Side-chain changes in a minibinder against 1,4-dihydroxy-2-naphthoyl-CoA hydrolase

The target is 1,4-dihydroxy-2-naphthoyl-CoA hydrolase, with the sequence: MSTPVHRATRQVRFQHCDPAGIVFYPRYFELLEEIVTTWLASLTDAGSEAALLAARGEAPRIERLECRFSRPSLLGEHIDYTLEVRDVDAARVTLDYRIQHGTEERVAGTIVLRWYRFAPRPEAAALPPTLRTRLGPPAQRT

The starting minibinder is: SLVLDGPDASYVLRLLIFNISPDDFRRALLAAYENGRGEVEVEADDEIVTVRITRRGDDYIVEVV

Backbone model:
Amino acid sequence: MSTPVHRATRQVRFQHCDPAGIVFYPRYFELLEEIVTTWLASLTDAGSEAALLAARGEAPRIERLECRFSRPSLLGEHIDYTLEVRDVDAARVTLDYRIQHGTEERVAGTIVLRWYRFAPRPEAAALPPTLRTRLGPPAQRT
Amino acid sequence: SLVLDGPDASYVLRLLIFNISPDDFRRALLAAYENGRGEVEVEADDEIVTVRITRRGDDYIVEVV
């Protein structure tokens, strides 16, 4: 059984770019956060970010982000995000990610998300059991 | 490598996405490359927040001061 992997594709749009048609780097992270949090929430019993927040007052928060830039991405290109689970513990998910156009790497790095509950005030929370099961060792996913 | 780390990492990321201009970030990053440290003031809501970029070897650590 292989490590859980998630893939998503986005097209580089005008709003992602500087005037020269080159992706302005924070747009990579904006898309990354969207892709990761949507995916992780879809694996919970709540099924979505909105439902997770409404039902439990919870969300993943980024605790660490490492990013290495290689080549620029251009307006109109399709960029492919690949997320691989590196580690899952009681409170955190660690993912390795790559952003590619075809076979060419554009960005790579690691993102660590920690689970939080926001009421009555923001505090660390345990990873939802179904999420931990779905992302954990292969035996846990059967 | 650009690195955000710690309990404020999510907040720092949101500042990078929504509040810092490309030119301001570039200037701060260049200062970190040349001098080991660069800063940029960012307006968030009714506050001025300082974002600091610190060079540590090949890593550039971005944090709120």

Every structure and every effect on binding described here comes from computation, not from experiment.

The first candidate, G6R/F25I, ranks far worse than the starting design and yields no reliable model of the complex. In the starting binder, loop residue Gly6 makes a backbone hydrogen bond with the target's Glu63, while Phe25, in the second helix, rests on the target's Tyr25. Arginine may restrict the loop, and isoleucine cannot reproduce a flat aromatic face.

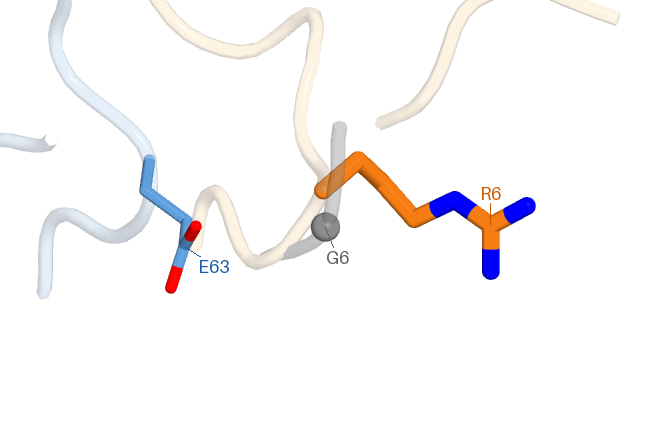
G6R near the target's Glu63, with the old side chain in gray, the new one in orange and target residues in blue. Throughout, dashed lines are the polar contacts of just the one model drawn; the description keeps to bonds found in a majority of the models.

D5E/A9M/S10W also comes out far behind in the prediction, and its placement is uncertain. The binder's Asp5, on the first strand, forms a salt bridge with the target's Arg64. In the first helix, Ala9 lies against the target's Glu63, and Ser10 against its Arg61 and Ile62. All three replacements are larger and may crowd the target strand carrying these residues.

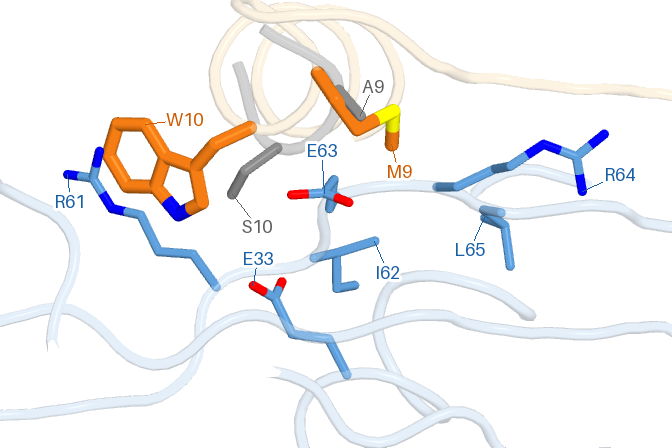
A9M and S10W beside the target's Glu33 and Arg61 through Leu65.

L2A/L16D is predicted to be very harmful, leaving no dependable binding mode. The binder's Leu2 nestles against the target's Phe29 and Phe69 while its backbone pairs with Cys67, and Leu16, in the first helix, grazes the target's Tyr25 and Pro26. Shortening one leucine and charging the other plausibly weakens hydrophobic contact.

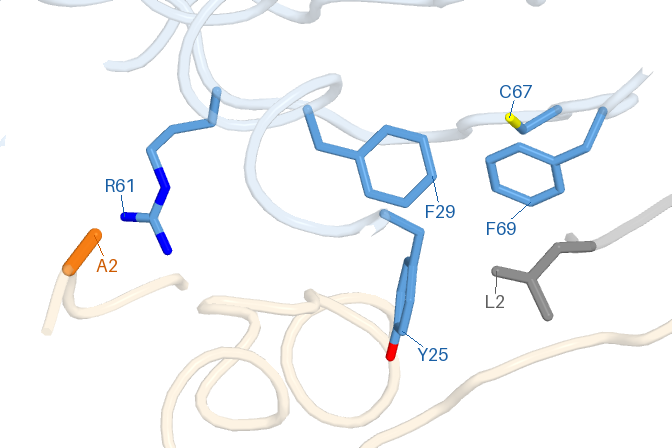
L2A laid onto the earlier design's pose, with the target's Tyr25, Phe29, Cys67 and Phe69.

With L4A/F18Y/F25M, the design ranks worse. The binder's Ala4 keeps the backbone hydrogen bond to the target's Leu65, Tyr18 brushes its Glu30 as phenylalanine did, and Met25 still meets its Tyr25. The binder even gains some packing elsewhere, so the contacts do not explain the decline.

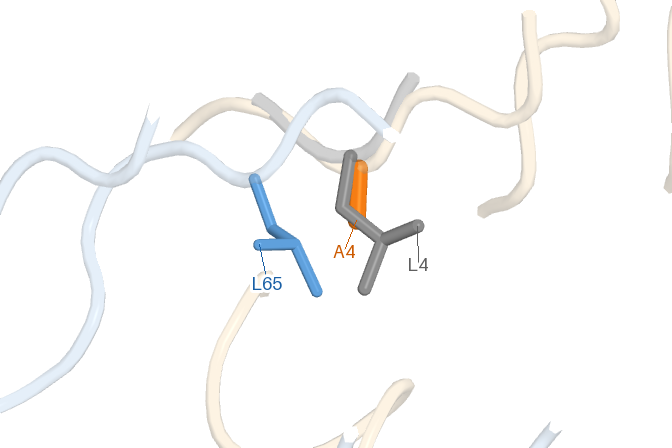
L4A next to the target's Leu65.

V3L/G6Y/F18R falls far behind in the prediction and cannot be placed reliably. In the current lead, still the starting design, Val3 leans on the target's Glu66, Gly6 bonds to its Glu63 and Phe18 skims its Glu30. A second bulky replacement for Gly6 suggests that the loop has little room, although neither has been tested alone.

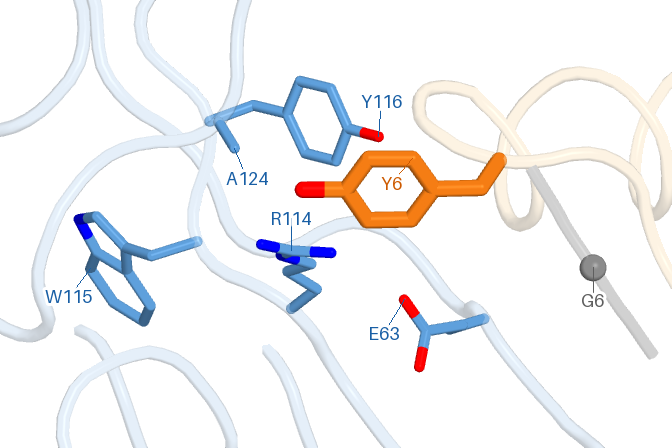
G6Y superimposed on the earlier design's pose, near the target's Glu63, Arg114, Trp115 and Tyr116.

R14N/I17E, in the binder's first helix, is predicted to be harmful. Asn14 loses the salt bridge that arginine made with the target's Glu33. Glu17 preserves isoleucine's backbone hydrogen bond to the target's Arg27 and its packing on Glu30, but brings a negative charge close to Glu33. That repulsion may contribute, though the two mutations cannot be separated.

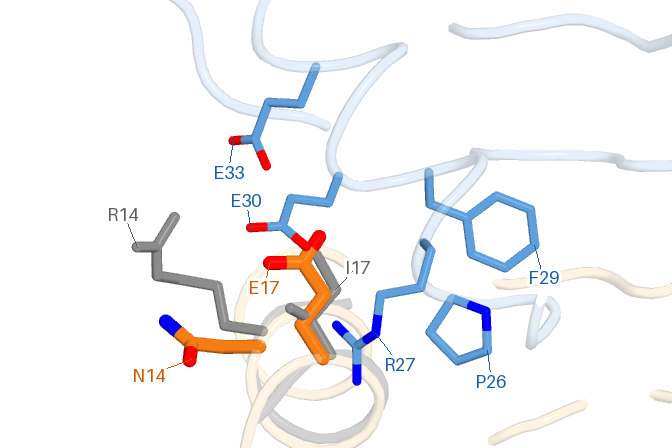
R14N and I17E facing the target's Arg27, Glu30 and Glu33.

The candidate L2I/A9E/P22V ranks far worse, with no trustworthy complex to inspect. It reshapes the binder side chain that fits against the target's Phe29 and Phe69, puts an acid where alanine touched its Glu63, and removes the second-helix proline that rests on its Phe24. Poorer fit and charge repulsion are both possible causes.

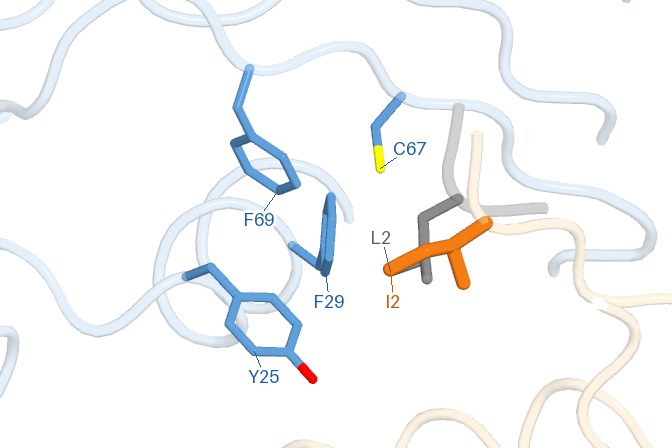
L2I among the target's Tyr25, Phe29, Cys67 and Phe69.

For L16Y/I17M/F25Y, the prediction is again much worse and the binding mode unresolved. The original binder residues all face one target helix: Leu16 lightly touches Tyr25 and Pro26, Ile17 meets Arg27 and Glu30, and Phe25 covers Tyr25. Longer or more polar side chains may fit this surface poorly.

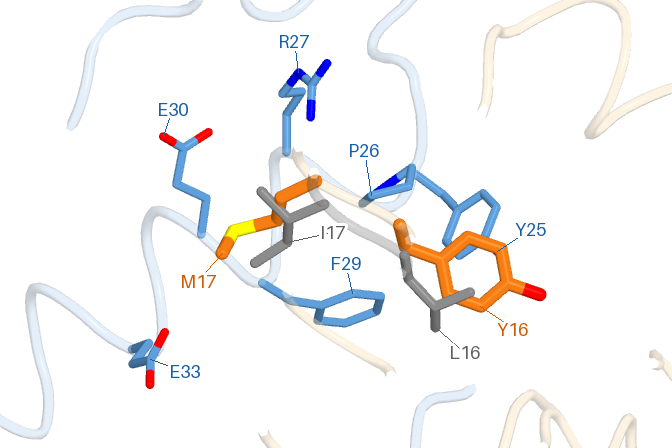
L16Y and I17M along the target helix from Tyr25 to Glu33.

S10Q/R26Y/I48R comes out ahead in the prediction and becomes the current lead. The binder's Gln10 retains serine's backbone pairing with the target's Ile62 and its packing on Arg61, and adds hydrogen bonds to Glu33 and the Ile62 backbone. Its long, neutral amide appears suited to bridging the target's helix and strand. In the binder's second helix, Arg26 had no lasting contact, whereas Tyr26 lies on the target's Phe24 and Tyr25 and hydrogen-bonds to the latter's backbone. Position 48, on the third strand, stays out of steady contact. Elsewhere, the binder's Leu16 settles onto the target's Pro26, and its Arg14 loses the salt bridge to Glu33.

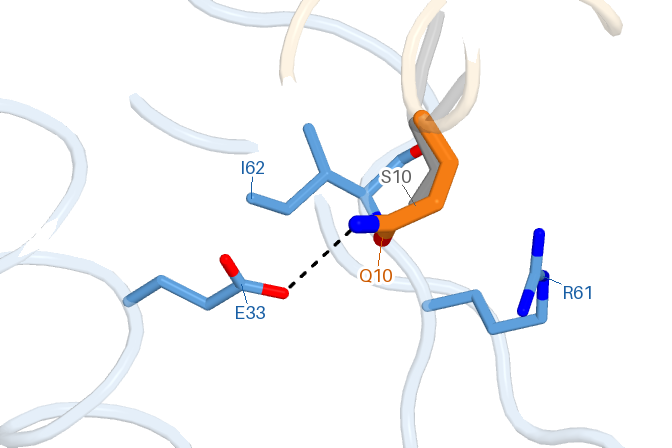
S10Q with the target's Glu33, Arg61 and Ile62.

Added to this lead, V3I/L16F/S21T ranks far worse. The binder's Ile3 presses on the target's Glu66, which valine only grazed, and Phe16 extends from the target's Pro26 to its Tyr25 and Phe29. Loop residue Thr21, like serine, scarcely reaches the target's Phe24. The Arg14 salt bridge also returns, so the contacts offer no explanation.

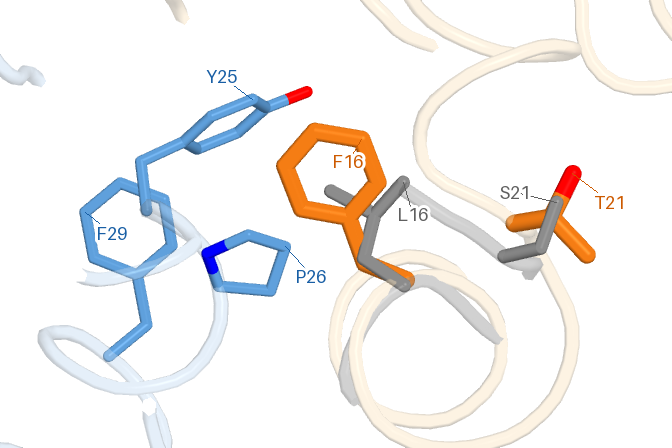
L16F and S21T, shown with the target's Tyr25, Pro26 and Phe29.

D5Y/F25H comes out behind in the prediction. The binder's Tyr5 still lies against the target's Arg64 but cannot form aspartate's salt bridge. His25 keeps contact with the target's Phe24 and Tyr25 and adds a hydrogen bond to Tyr25, yet the binder's Leu2, Leu16 and Tyr26 each lose a packing partner. These losses may outweigh the new bond and the restored Arg14 salt bridge.

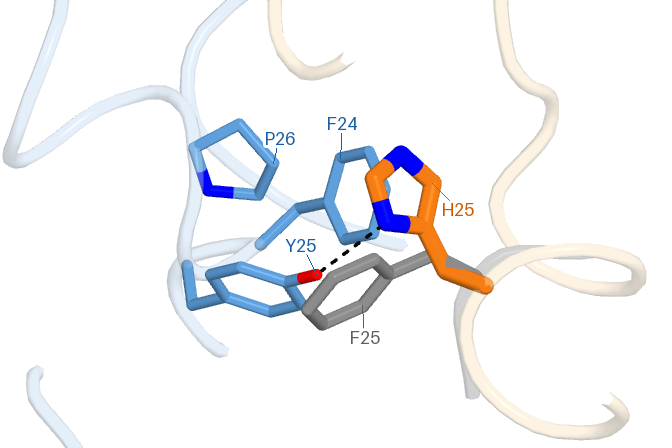
F25H against the target's Phe24, Tyr25 and Pro26.

S21A/P22S/F25I is predicted to be very harmful. The binder's Ala21 gives up a light touch on the target's Phe24, Ser22 loses proline's packing on its Asp18 and Phe24, and Ile25 only skims its Tyr25. The binder's Tyr26 also leaves Phe24, and Ile17 loses its hydrogen bond to the target's Arg27. Although the binder's Ile20 gains contacts, the rings at positions 22 and 25 seem hard to replace.

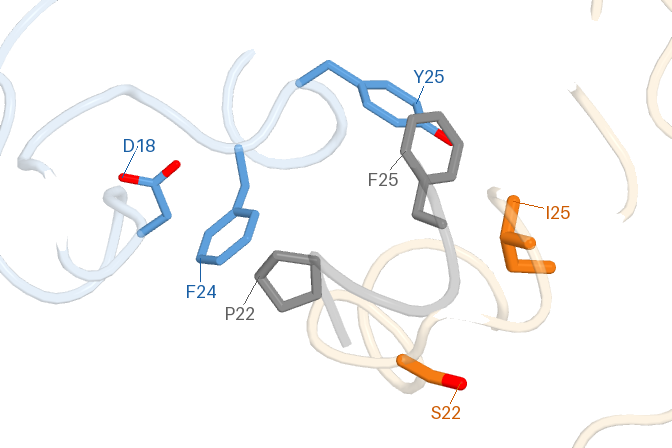
P22S and F25I near the target's Asp18, Phe24 and Tyr25.

The pair I17V/P22D ranks worse. The binder's Val17 preserves the contacts with the target's Arg27 and Glu30, while Asp22 keeps Phe24 but loses the target's Asp18, which a second acid would tend to repel. The binder's Tyr26 no longer packs on the target's Phe24 and Tyr25, nor Leu16 on its Pro26, suggesting that the whole patch loosens.

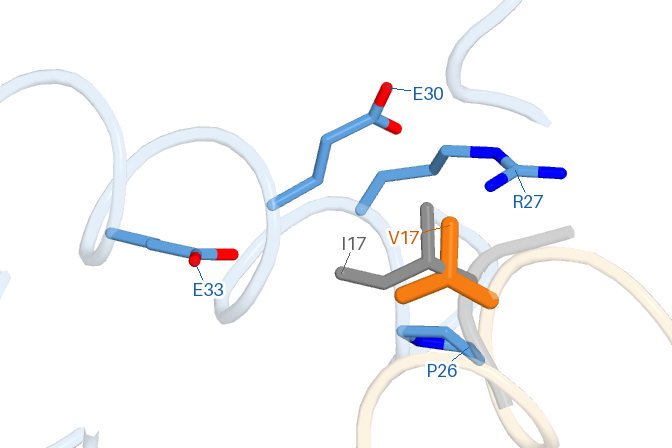
I17V beside the target's Pro26, Arg27, Glu30 and Glu33.

L4F/D5I/L16M is predicted to be harmful. The binder's first strand slips by one residue: Ile5 replaces position 4 in pairing with the target's Leu65, Val3 replaces Leu2 in pairing with its Cys67, and Phe4 lands on its Glu66. The salt bridge to the target's Arg64 disappears, and Leu2 leaves Phe29 and Phe69. The binder's Met16 adds contact with the target's Tyr25, apparently too little to compensate.

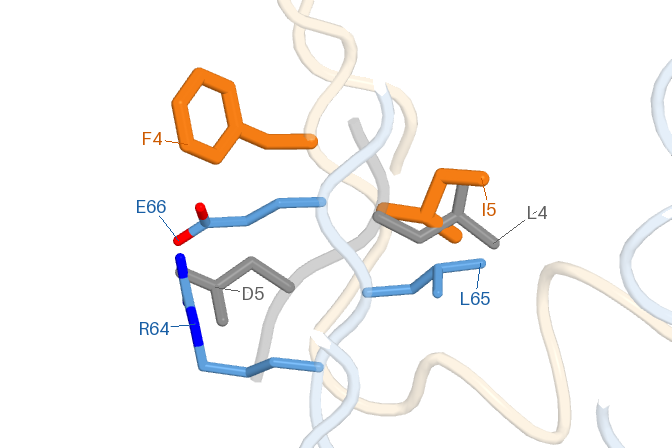
L4F and D5I with the target's Arg64, Leu65 and Glu66, the old binder laid onto the new pose.

Q10S/Y26R, which undoes two of the lead's mutations but retains Arg48, ranks worse. The binder's Ser10 keeps only the backbone bond to the target's Ile62, Arg26 has no stable partner, and Leu16 comes off the target's Pro26. Gln10 and Tyr26 are therefore predicted to be helpful as a pair, with their individual shares unknown.

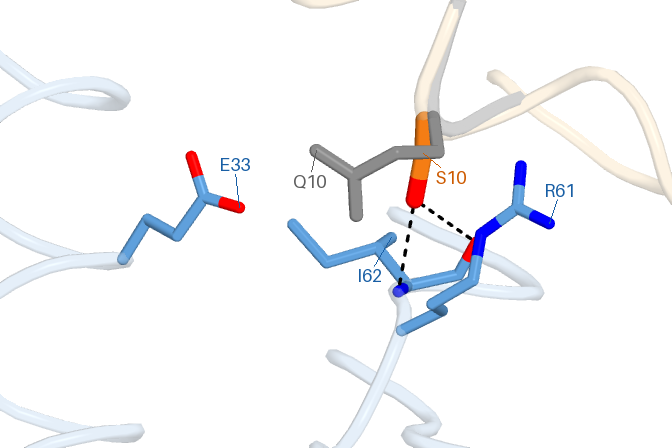
Q10S near the target's Glu33, Arg61 and Ile62.

R14D/A28V comes out ahead in the prediction and is carried forward. The binder's Arg14 has no steady target contact in the current lead, and Asp14 places a like charge near the target's Glu33. Position 28, in the second helix, stays clear of the target as either alanine or valine. The contacts do not account for the gain, and neither mutation can be credited alone.

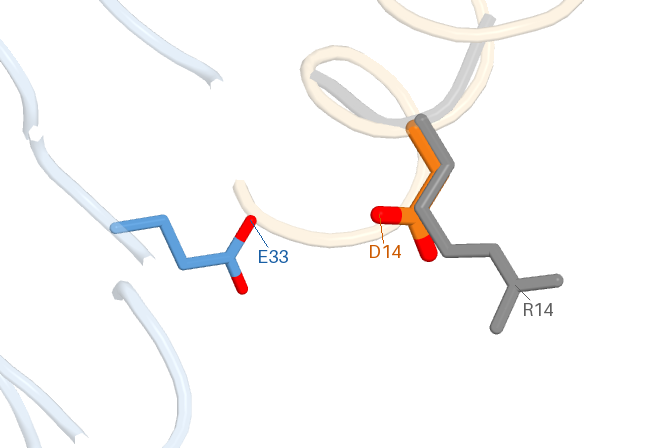
R14D next to the target's Glu33.

This candidate, carrying S10Q/R14D/R26Y/A28V/I48R, is the best overall. It ranks far better than the starting design, and its interface is modelled with confidence.

Its sequence is: SLVLDGPDAQYVLDLLIFNISPDDFYRVLLAAYENGRGEVEVEADDERVTVRITRRGDDYIVEVV

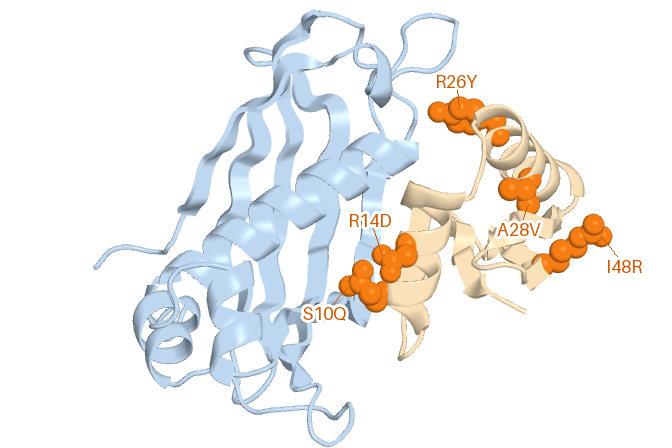
The whole final complex, with the target in pale blue, the binder in pale orange and the side chains that differ from the start as orange spheres.

The predictions favor a binder whose first strand and following loop pair with the target's Cys67, Leu65 and Glu63. This arrangement uses Leu2 against the target's Phe29 and Phe69, Leu4 to continue the pairing, an acidic Asp5 opposite the target's Arg64, and small residues at positions 6 and 9. In the first helix, the preferred design has a hydrogen-bonding Gln10 between the target's Glu33 and Ile62, and aliphatic Leu13, Leu16 and Ile17 against its Phe29, Pro26 and Glu30, respectively. In the second helix, the rings of Pro22, Phe25 and Tyr26 cover the target patch around Phe24 and Tyr25. A salt bridge from position 14 appears dispensable.

The predictions argue against bulk at binder position 6, a shifted first strand, loss of the acid at position 5, and replacement of Leu2, Leu16, Ile17, Pro22 or Phe25, even where the substitute adds contacts. Because every candidate combines mutations, these preferences are inferred from groups of changes and remain tentative for any single position.